The target is D-alanine--poly(phosphoribitol) ligase subunit 2 from Cyanophyceae.

Target sequence: MTAEEIKPKIYSVVLSILPNTTEDQIADDSDIFALGLDSVNAMNLIFQLQDEFGVQFDMGEINLDNFRTVANIEELLKSKQSA

Starting nanobody, numbered sequentially along the chain: QVQLVESGGGLVQAGGSLRLSCTASGYTGAFYLMAWYRQAPGKERELVAAIYFNGRIDYADSVKGRFTISRDNTKNTVSLQMDSLKPEDTAVYYCNAVPLDDEDFELYQFWGQGTQVTVSS

Here is the predicted structure of the unmutated complex.
């Protein structure tokens, strides 16, 4: 999967998880947790990203540094797919 | 906080079966995963089986086809059905439960005190 394909897929997953968020409310650096992410939605986000990108996140990779923004998620996904 | 109570361990002959059970109390939310680990004397603790929030299941190669993990979300209970037991399955078995904290987006691990499984030849 090319780098140009990664970000649009991340947005698709995030928008599908967040109940009242539209495309114009979210940018690469928007705090996804401020948009209403609870523990169930957060778990669904993790599992949907793993399924969509064919990756498995280690437990230590699941943290705010890696998941707070679309840009954070993109960086993590690139690191897992480049191996 | 989360407290895990294991049951079902004991002594069994090779080829026999045991069913372990673990119930989480002090927590009413969902777990990212629940799992069983085991530790034999002189060995490192190893994963036996895990069941994830989305239903994915992982098994250690040494137990595939013989052990079955299952979960009852309404009771926050995870079980391990152990069939065709071998002496090398002898170990202390530990329940592991891992909730996701939605405020800091961190996985926290909680452990039971362990239950002894002894398989005699």
């Amino acid at each position: 999967m090319t780098a140009e394909e990664i970000k649009p897929k991340i947005y698709s997953v995030v928008l599908s998880i967040l109940p009242n968020t539209t495309e114009d409310q979210i940018a690469d650096d928007s705090d996804i947790f401020a948009l209403g992410l609870d523990s169930v939605n957060a778990m669904n986000l993790i599992f949907q990203l793993q399924d969509e990108f064919g990756v498995q996140f280690d437990m230590g990779e699941i943290n705010l540094d890696n998941f707070r923004t679309v840009a954070n998620i993109e960086e993590l996904l690139k690191s897992k797919q480049s191996a | 906080q989360v407290q895990l109570v294991e049951s079902g361990g004991g002594l069994v002959q090779a080829g026999g079966s045991l069913r372990l059970s673990c119930t989480a109390s002090g927590y009413t939310g969902a777990f990212y995963l629940m799992a069983w680990y085991r530790q034999a004397p002189g060995k490192e603790r190893e994963l036996v089986a895990a069941i994830y929030f989305n239903g994915r299941i992982d098994y250690a190669d040494s137990v595939k086809g013989r052990f079955t993990i299952s979960r009852d979300n309404t009771k926050n209970t995870v079980s391990l059905q152990m069939d065709s037991l071998k002496p090398e399955d002898t170990a202390v078995y530990y329940c592991n439960a891992v909730p996701l904290d939605d405020e800091d987006f961190e996985l926290y691990q909680f452990w039971g005190q362990g239950t002894q499984v002894t398989v005699s030849s």

All structures and binding effects described here are computed, and none has been measured.

What happens when the binder's L100, a CDR3 residue resting against the target's A42 and M43, receives the edit L100Y? The candidate is expected to be a much weaker binder than the starting design, which remains the template. No reliable pose emerges, so the new contacts are unknown. A tyrosine may be too bulky to lie against this helical surface.

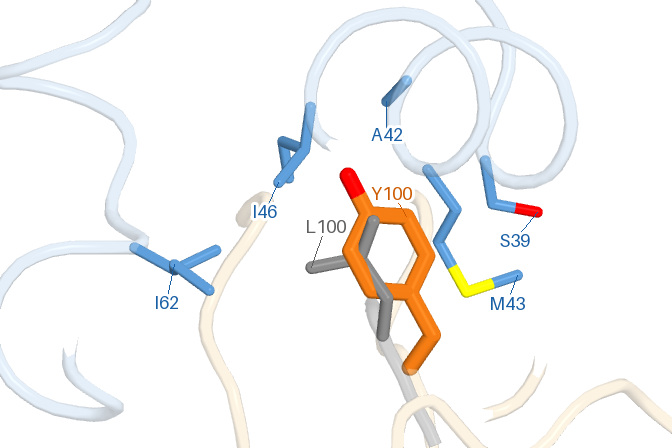
L100Y near the target's S39, A42, M43, I46 and I62, with the old side chain in gray, the new one in orange and target residues in blue. Here and below, any dashes link polar atoms that lie close in one sampled model; some don't hold up in repeat predictions, and the text doesn't count them.

The binder's F105, also in CDR3, nestles among the target's F33, A42, I46, I62, N63, L64 and F67. How does F105I fare? The predicted effect is strongly negative, and the complex cannot be modelled with confidence. Isoleucine is still hydrophobic, but its shorter, branched side chain probably cannot fill this largely nonpolar pocket as a ring does.

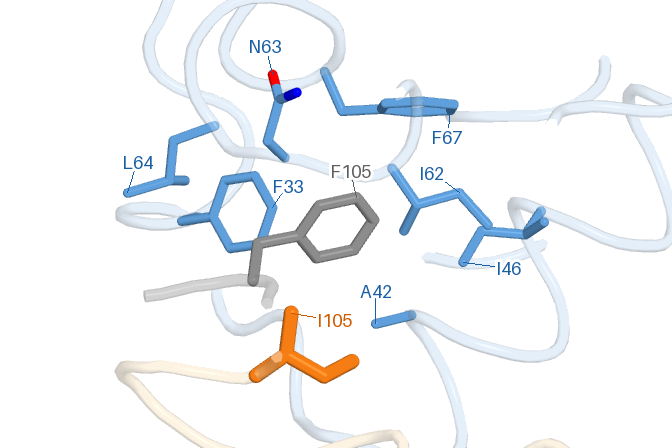
F105I laid onto the earlier design's pose, among the target's F33, A42, I46, I62, N63, L64 and F67.

Next door, the binder's E106 only grazes the target's I62. What does reversing its charge with E106R do? This edit is predicted to improve binding and becomes part of the template. R106 lies against the target's N63, and the backbone of F105 gains a hydrogen bond to the backbone of that same residue. The arginine may help seat CDR3 along this target loop.

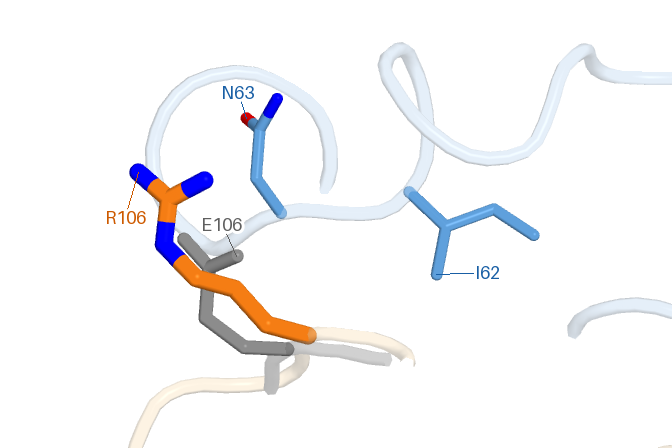
E106R beside the target's I62 and N63.

In CDR2, the binder's F53 leans on the target's M43 and F47, while D104 in CDR3 brushes the target's N63 and L64. What follows from combining F53I and D104T? The candidate comes out far behind in the prediction. I53 still meets M43 and F47, and T104 just reaches L64, so the contacts explain little. Losing the aromatic ring could matter, but the two edits cannot be separated here.

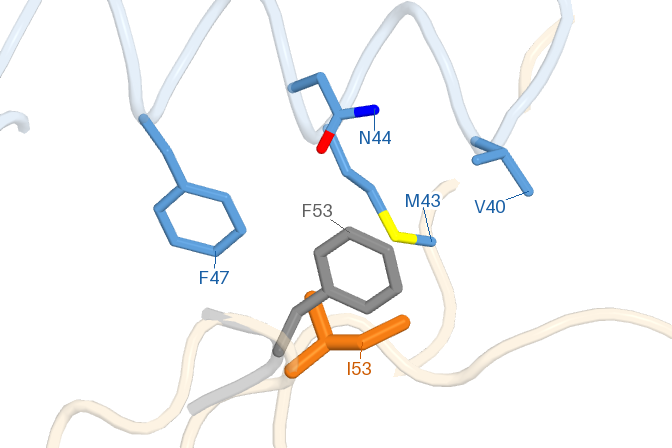
F53I with the target's V40, M43, N44 and F47.

With R106 in the template, the binder's L100 touches the target's I46 as well as A42 and M43. How does L100Y do in this setting? It is again expected to hurt greatly, and again yields no trustworthy pose. The same result on two templates suggests that the site suits a compact aliphatic side chain better than a large ring with a polar tip.

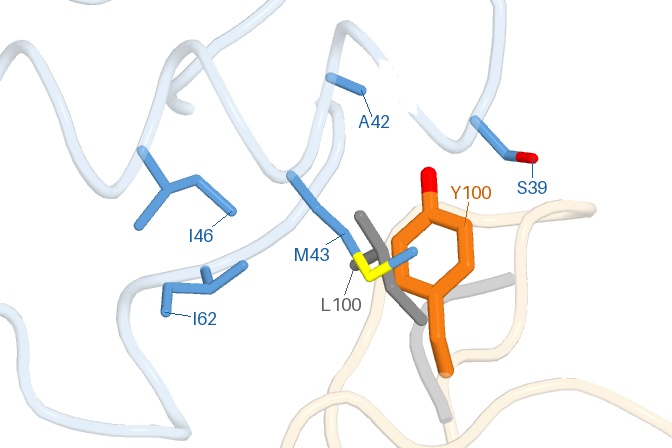
L100Y with the target's S39, A42, M43, I46 and I62.

The binder's Y52 in CDR2 contacts the target's F47, and F105 occupies its pocket while bonding to the backbone of the target's N63. What is the effect of Y52W together with F105I? The pair is predicted to impair binding severely, leaving no dependable model of the complex. F105I had a similar effect alone, so this says little about tryptophan at 52.

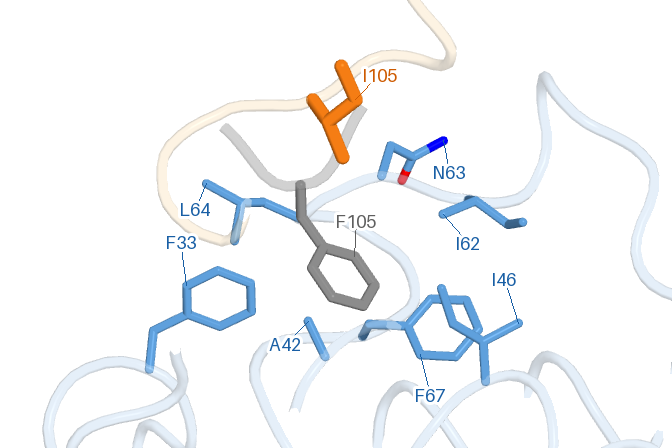
F105I superimposed on the earlier design's pose, with the target's F33, A42, I46, I62, N63, L64 and F67.

What if the binder's D104, in faint contact with the target's N63 and L64, undergoes D104Y? The candidate is expected to be a weaker binder than the template. Y104 merely skims L64, while the F105 backbone bond and the R106 contact with N63 both disappear. The edit seems to unsettle its CDR3 neighbours without gaining a useful surface of its own.

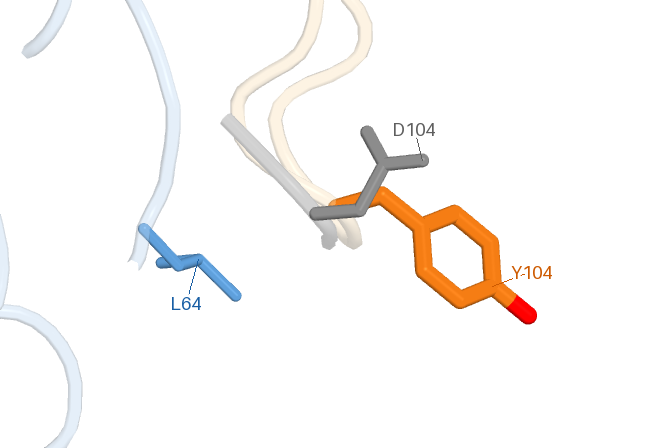
D104Y next to the target's L64.

The binder's D102, in CDR3, sits against the target's D38 and S39 and hydrogen-bonds to the S39 backbone. Does lengthening it with D102E matter? Predicted binding is essentially unchanged, and the template keeps D102. E102 preserves those contacts and adds another hydrogen bond to S39, while Y32 in CDR1 loses touch with the target's I46. An extra bond may be worth little when a negative charge still sits beside D38.

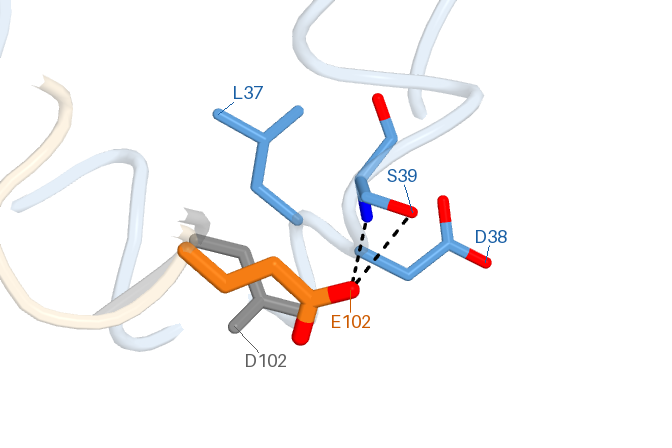
D102E near the target's L37, D38 and S39.

How does F105R perform, putting arginine where the binder's ring meets the target's F33, I46, F67 and their neighbours? The predicted effect is large and negative, with no credible pose to inspect. Arginine is long enough to enter a pocket, but burying its charge among nonpolar side chains is likely to be costly.

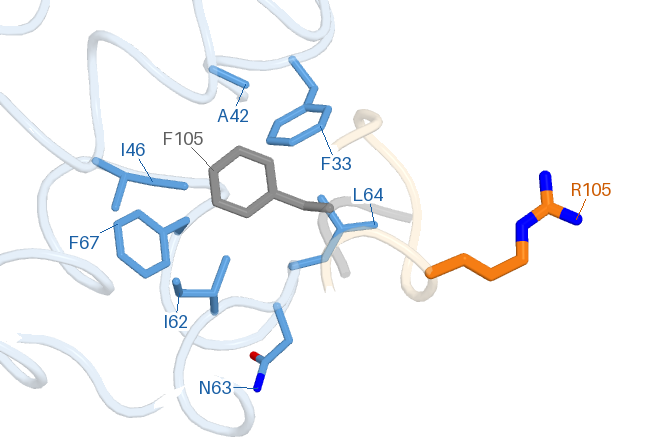
F105R placed on the earlier design's pose, amid the target's F33, A42, I46, I62, N63, L64 and F67.

What comes of D102L, which puts a nonpolar side chain where the binder's aspartate touches the target's D38 and bonds to the S39 backbone? The candidate comes out ahead in the prediction and is the new template. L102 rests on D38, and the hydrogen bond is gone. Removing an acid from beside the target's acid plausibly outweighs that loss, which would also explain why glutamate brought no gain.

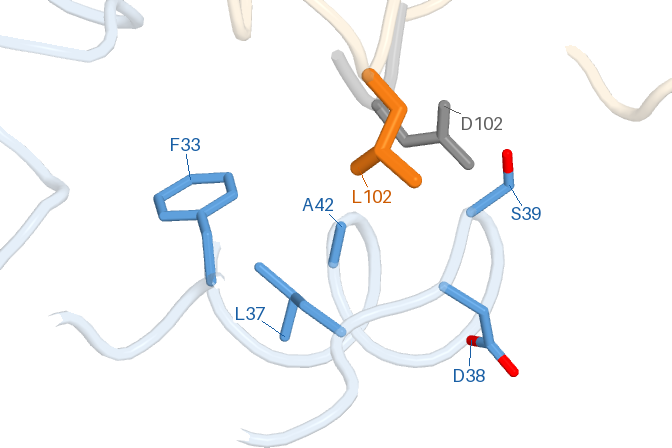
D102L with the target's F33, L37, D38, S39 and A42.

The binder's A30 in CDR1 hardly reaches the target's M43, and N54 in CDR2 lies against the target's F47. How do A30P and N54I fare together? They are expected to help, and both are carried forward. P30 now contacts S39 and M43, while I54 stays on F47. Proline may stiffen CDR1, and isoleucine may be a better partner for an aromatic ring, but neither edit can be credited alone.

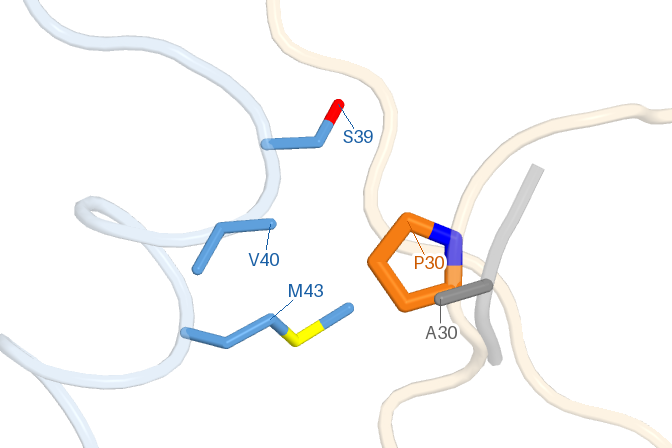
A30P beside the target's S39, V40 and M43.

What does Y52F do to the binder's tyrosine that rests on the target's F47? The prediction shows about the same binding, so Y52 stays in the template. F52 keeps the F47 contact, although the binder's R56 loses its hydrogen bond to the target's Q56. The ring appears to be sufficient here, with little net contribution from the hydroxyl.

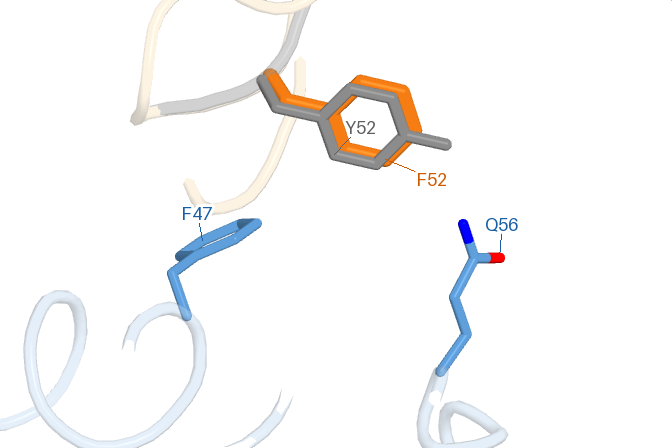
Y52F with the target's F47 and Q56.

In the current template, the binder's L102 touches both D38 and S39 of the target. What is the result of L102D? The edit is predicted to impair binding. The bond to the S39 backbone returns, as does the binder's Y32 contact with I46, but P30 leaves S39 and the binder's D104 loses a backbone hydrogen bond it had formed with the target's L64. An acid near D38 again looks unfavorable, perhaps because it shifts the surrounding loops.

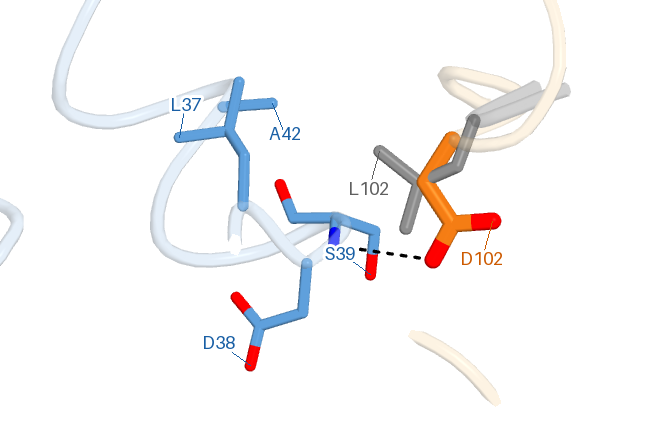
L102D near the target's L37, D38, S39 and A42.

F105Y adds just a hydroxyl to the binder's ring in the pocket lined by the target's F33, A42, I46, L64 and F67. How does this candidate compare with the template? It falls far behind in the prediction. Y105 touches only the target's I62 and N63, the backbone bond to N63 is lost, and the binder's R56 no longer bonds to the target's Q56. The pocket apparently has neither room nor a polar partner for the hydroxyl.

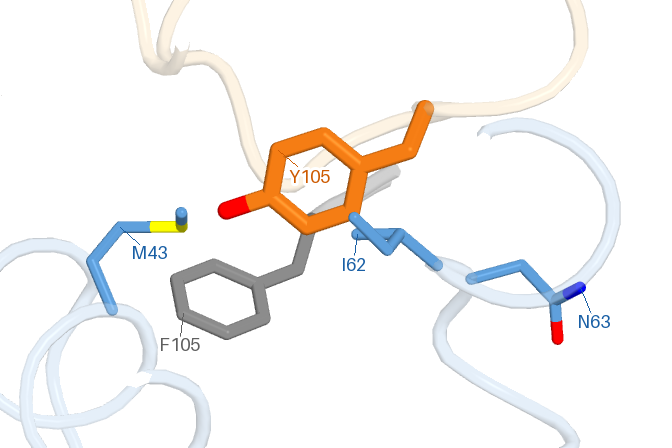
F105Y with the old binder laid onto the new pose, beside the target's M43, I62 and N63.

The binder's L102 lies on the target's D38 and S39, and D104 bonds backbone to backbone with the target's L64. What happens with L102D plus D104T? A weaker binder is expected. D102 forms hydrogen bonds to S39 and Y32 regains I46, but P30 parts from S39, and T104 only grazes N63 and L64, without the backbone bond. L102D alone also removed that bond and lowered predicted binding, so no clear effect can be assigned to threonine.

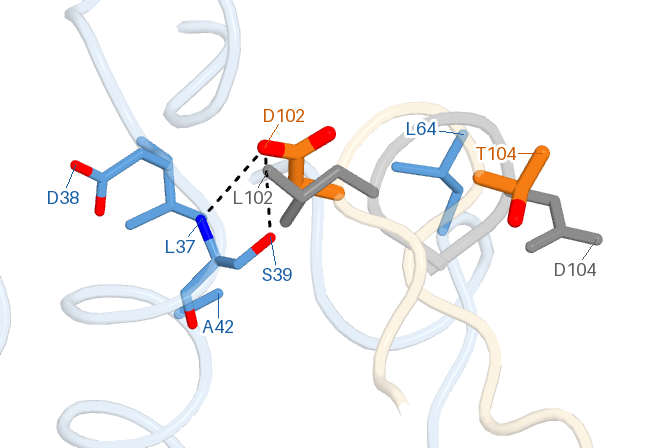
L102D and D104T with the target's L37, D38, S39, A42 and L64.

In CDR2, the binder's R56 hydrogen-bonds to the target's Q56, while L107 in CDR3 covers the target's M59 and I62. How do R56A and L107M work out together? The predicted effect is negative. A56 makes no lasting contact, whereas M107 retains both of leucine's partners. The binder's Y32 also loses I62, and D104 loses its bond to L64. Either edit could be responsible, especially as the Q56 bond vanished with Y52F at no evident cost.

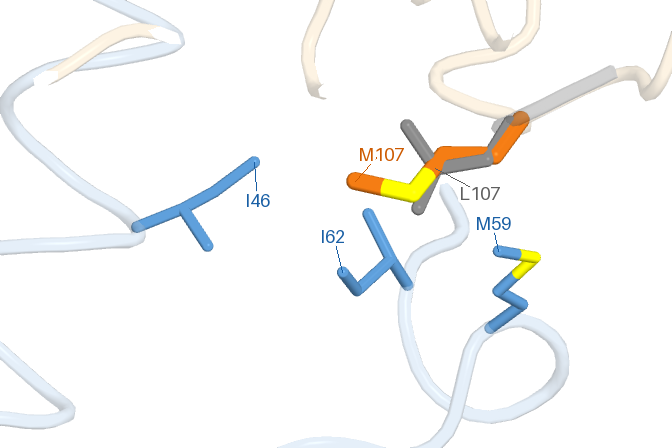
L107M among the target's I46, M59 and I62.

The binder's F53 now spans the target's V40, M43 and F47, and L102 meets the target's D38 and S39. What is the outcome of F53S with L102D? The combination is expected to hurt badly. S53 scarcely reaches M43 and F47, and D102 touches and bonds to S39 without contacting D38. The binder's Y32 trades I62 for I46, and R56 lets go of the target's Q56. Since L102D alone cost less on this template, the further drop probably comes from taking the ring off this hydrophobic patch.

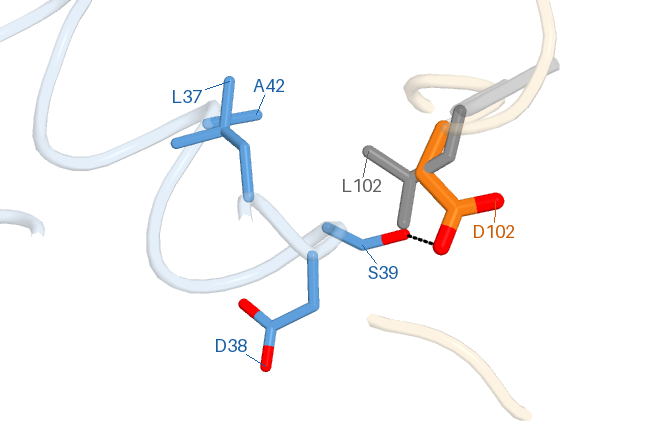
L102D alongside the target's L37, D38, S39 and A42.

The best design overall is the template carrying A30P, N54I, D102L and E106R. It is expected to be a much stronger binder than the starting nanobody, and its interface is modelled with confidence.

Its sequence is: QVQLVESGGGLVQAGGSLRLSCTASGYTGPFYLMAWYRQAPGKERELVAAIYFIGRIDYADSVKGRFTISRDNTKNTVSLQMDSLKPEDTAVYYCNAVPLDLEDFRLYQFWGQGTQVTVSS

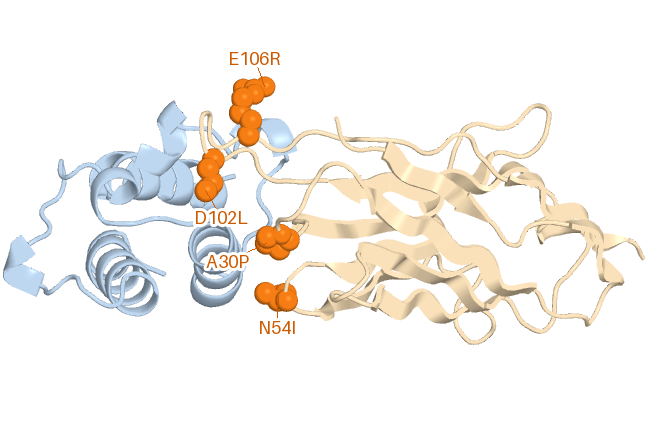
The whole final complex, with the target in pale blue, the binder in pale orange and side chains that differ from the start as orange spheres.

For this target, the predictions favor a hydrophobic interface anchored by phenylalanine at binder position 105, in the pocket formed by the target's F33, A42, I46, I62, L64 and F67. Isoleucine, arginine and even tyrosine are best avoided there. Nearby, they favor leucine over tyrosine at 100, against the target's A42, M43 and I46, and leucine over an acid at 102, beside the target's D38. Arginine is preferred to glutamate at 106, and aspartate to tyrosine at 104, in a stretch whose backbone bonds to the target's N63 and L64.

The target's M43 and F47 form a second nonpolar patch, covered by the binder's Y32 and F53, with the jointly favored P30 and I54 at its edges. The predictions support keeping a ring at 53 and accept either tyrosine or phenylalanine at 52. The binder's V98, L107 and Q109 cover the target's M59, and L107 and R56 are worth retaining, though they were only changed together. Overall, the predictions favor closely fitting nonpolar side chains, and give no reward for a hydrogen bond to S39 that comes with an acid next to D38.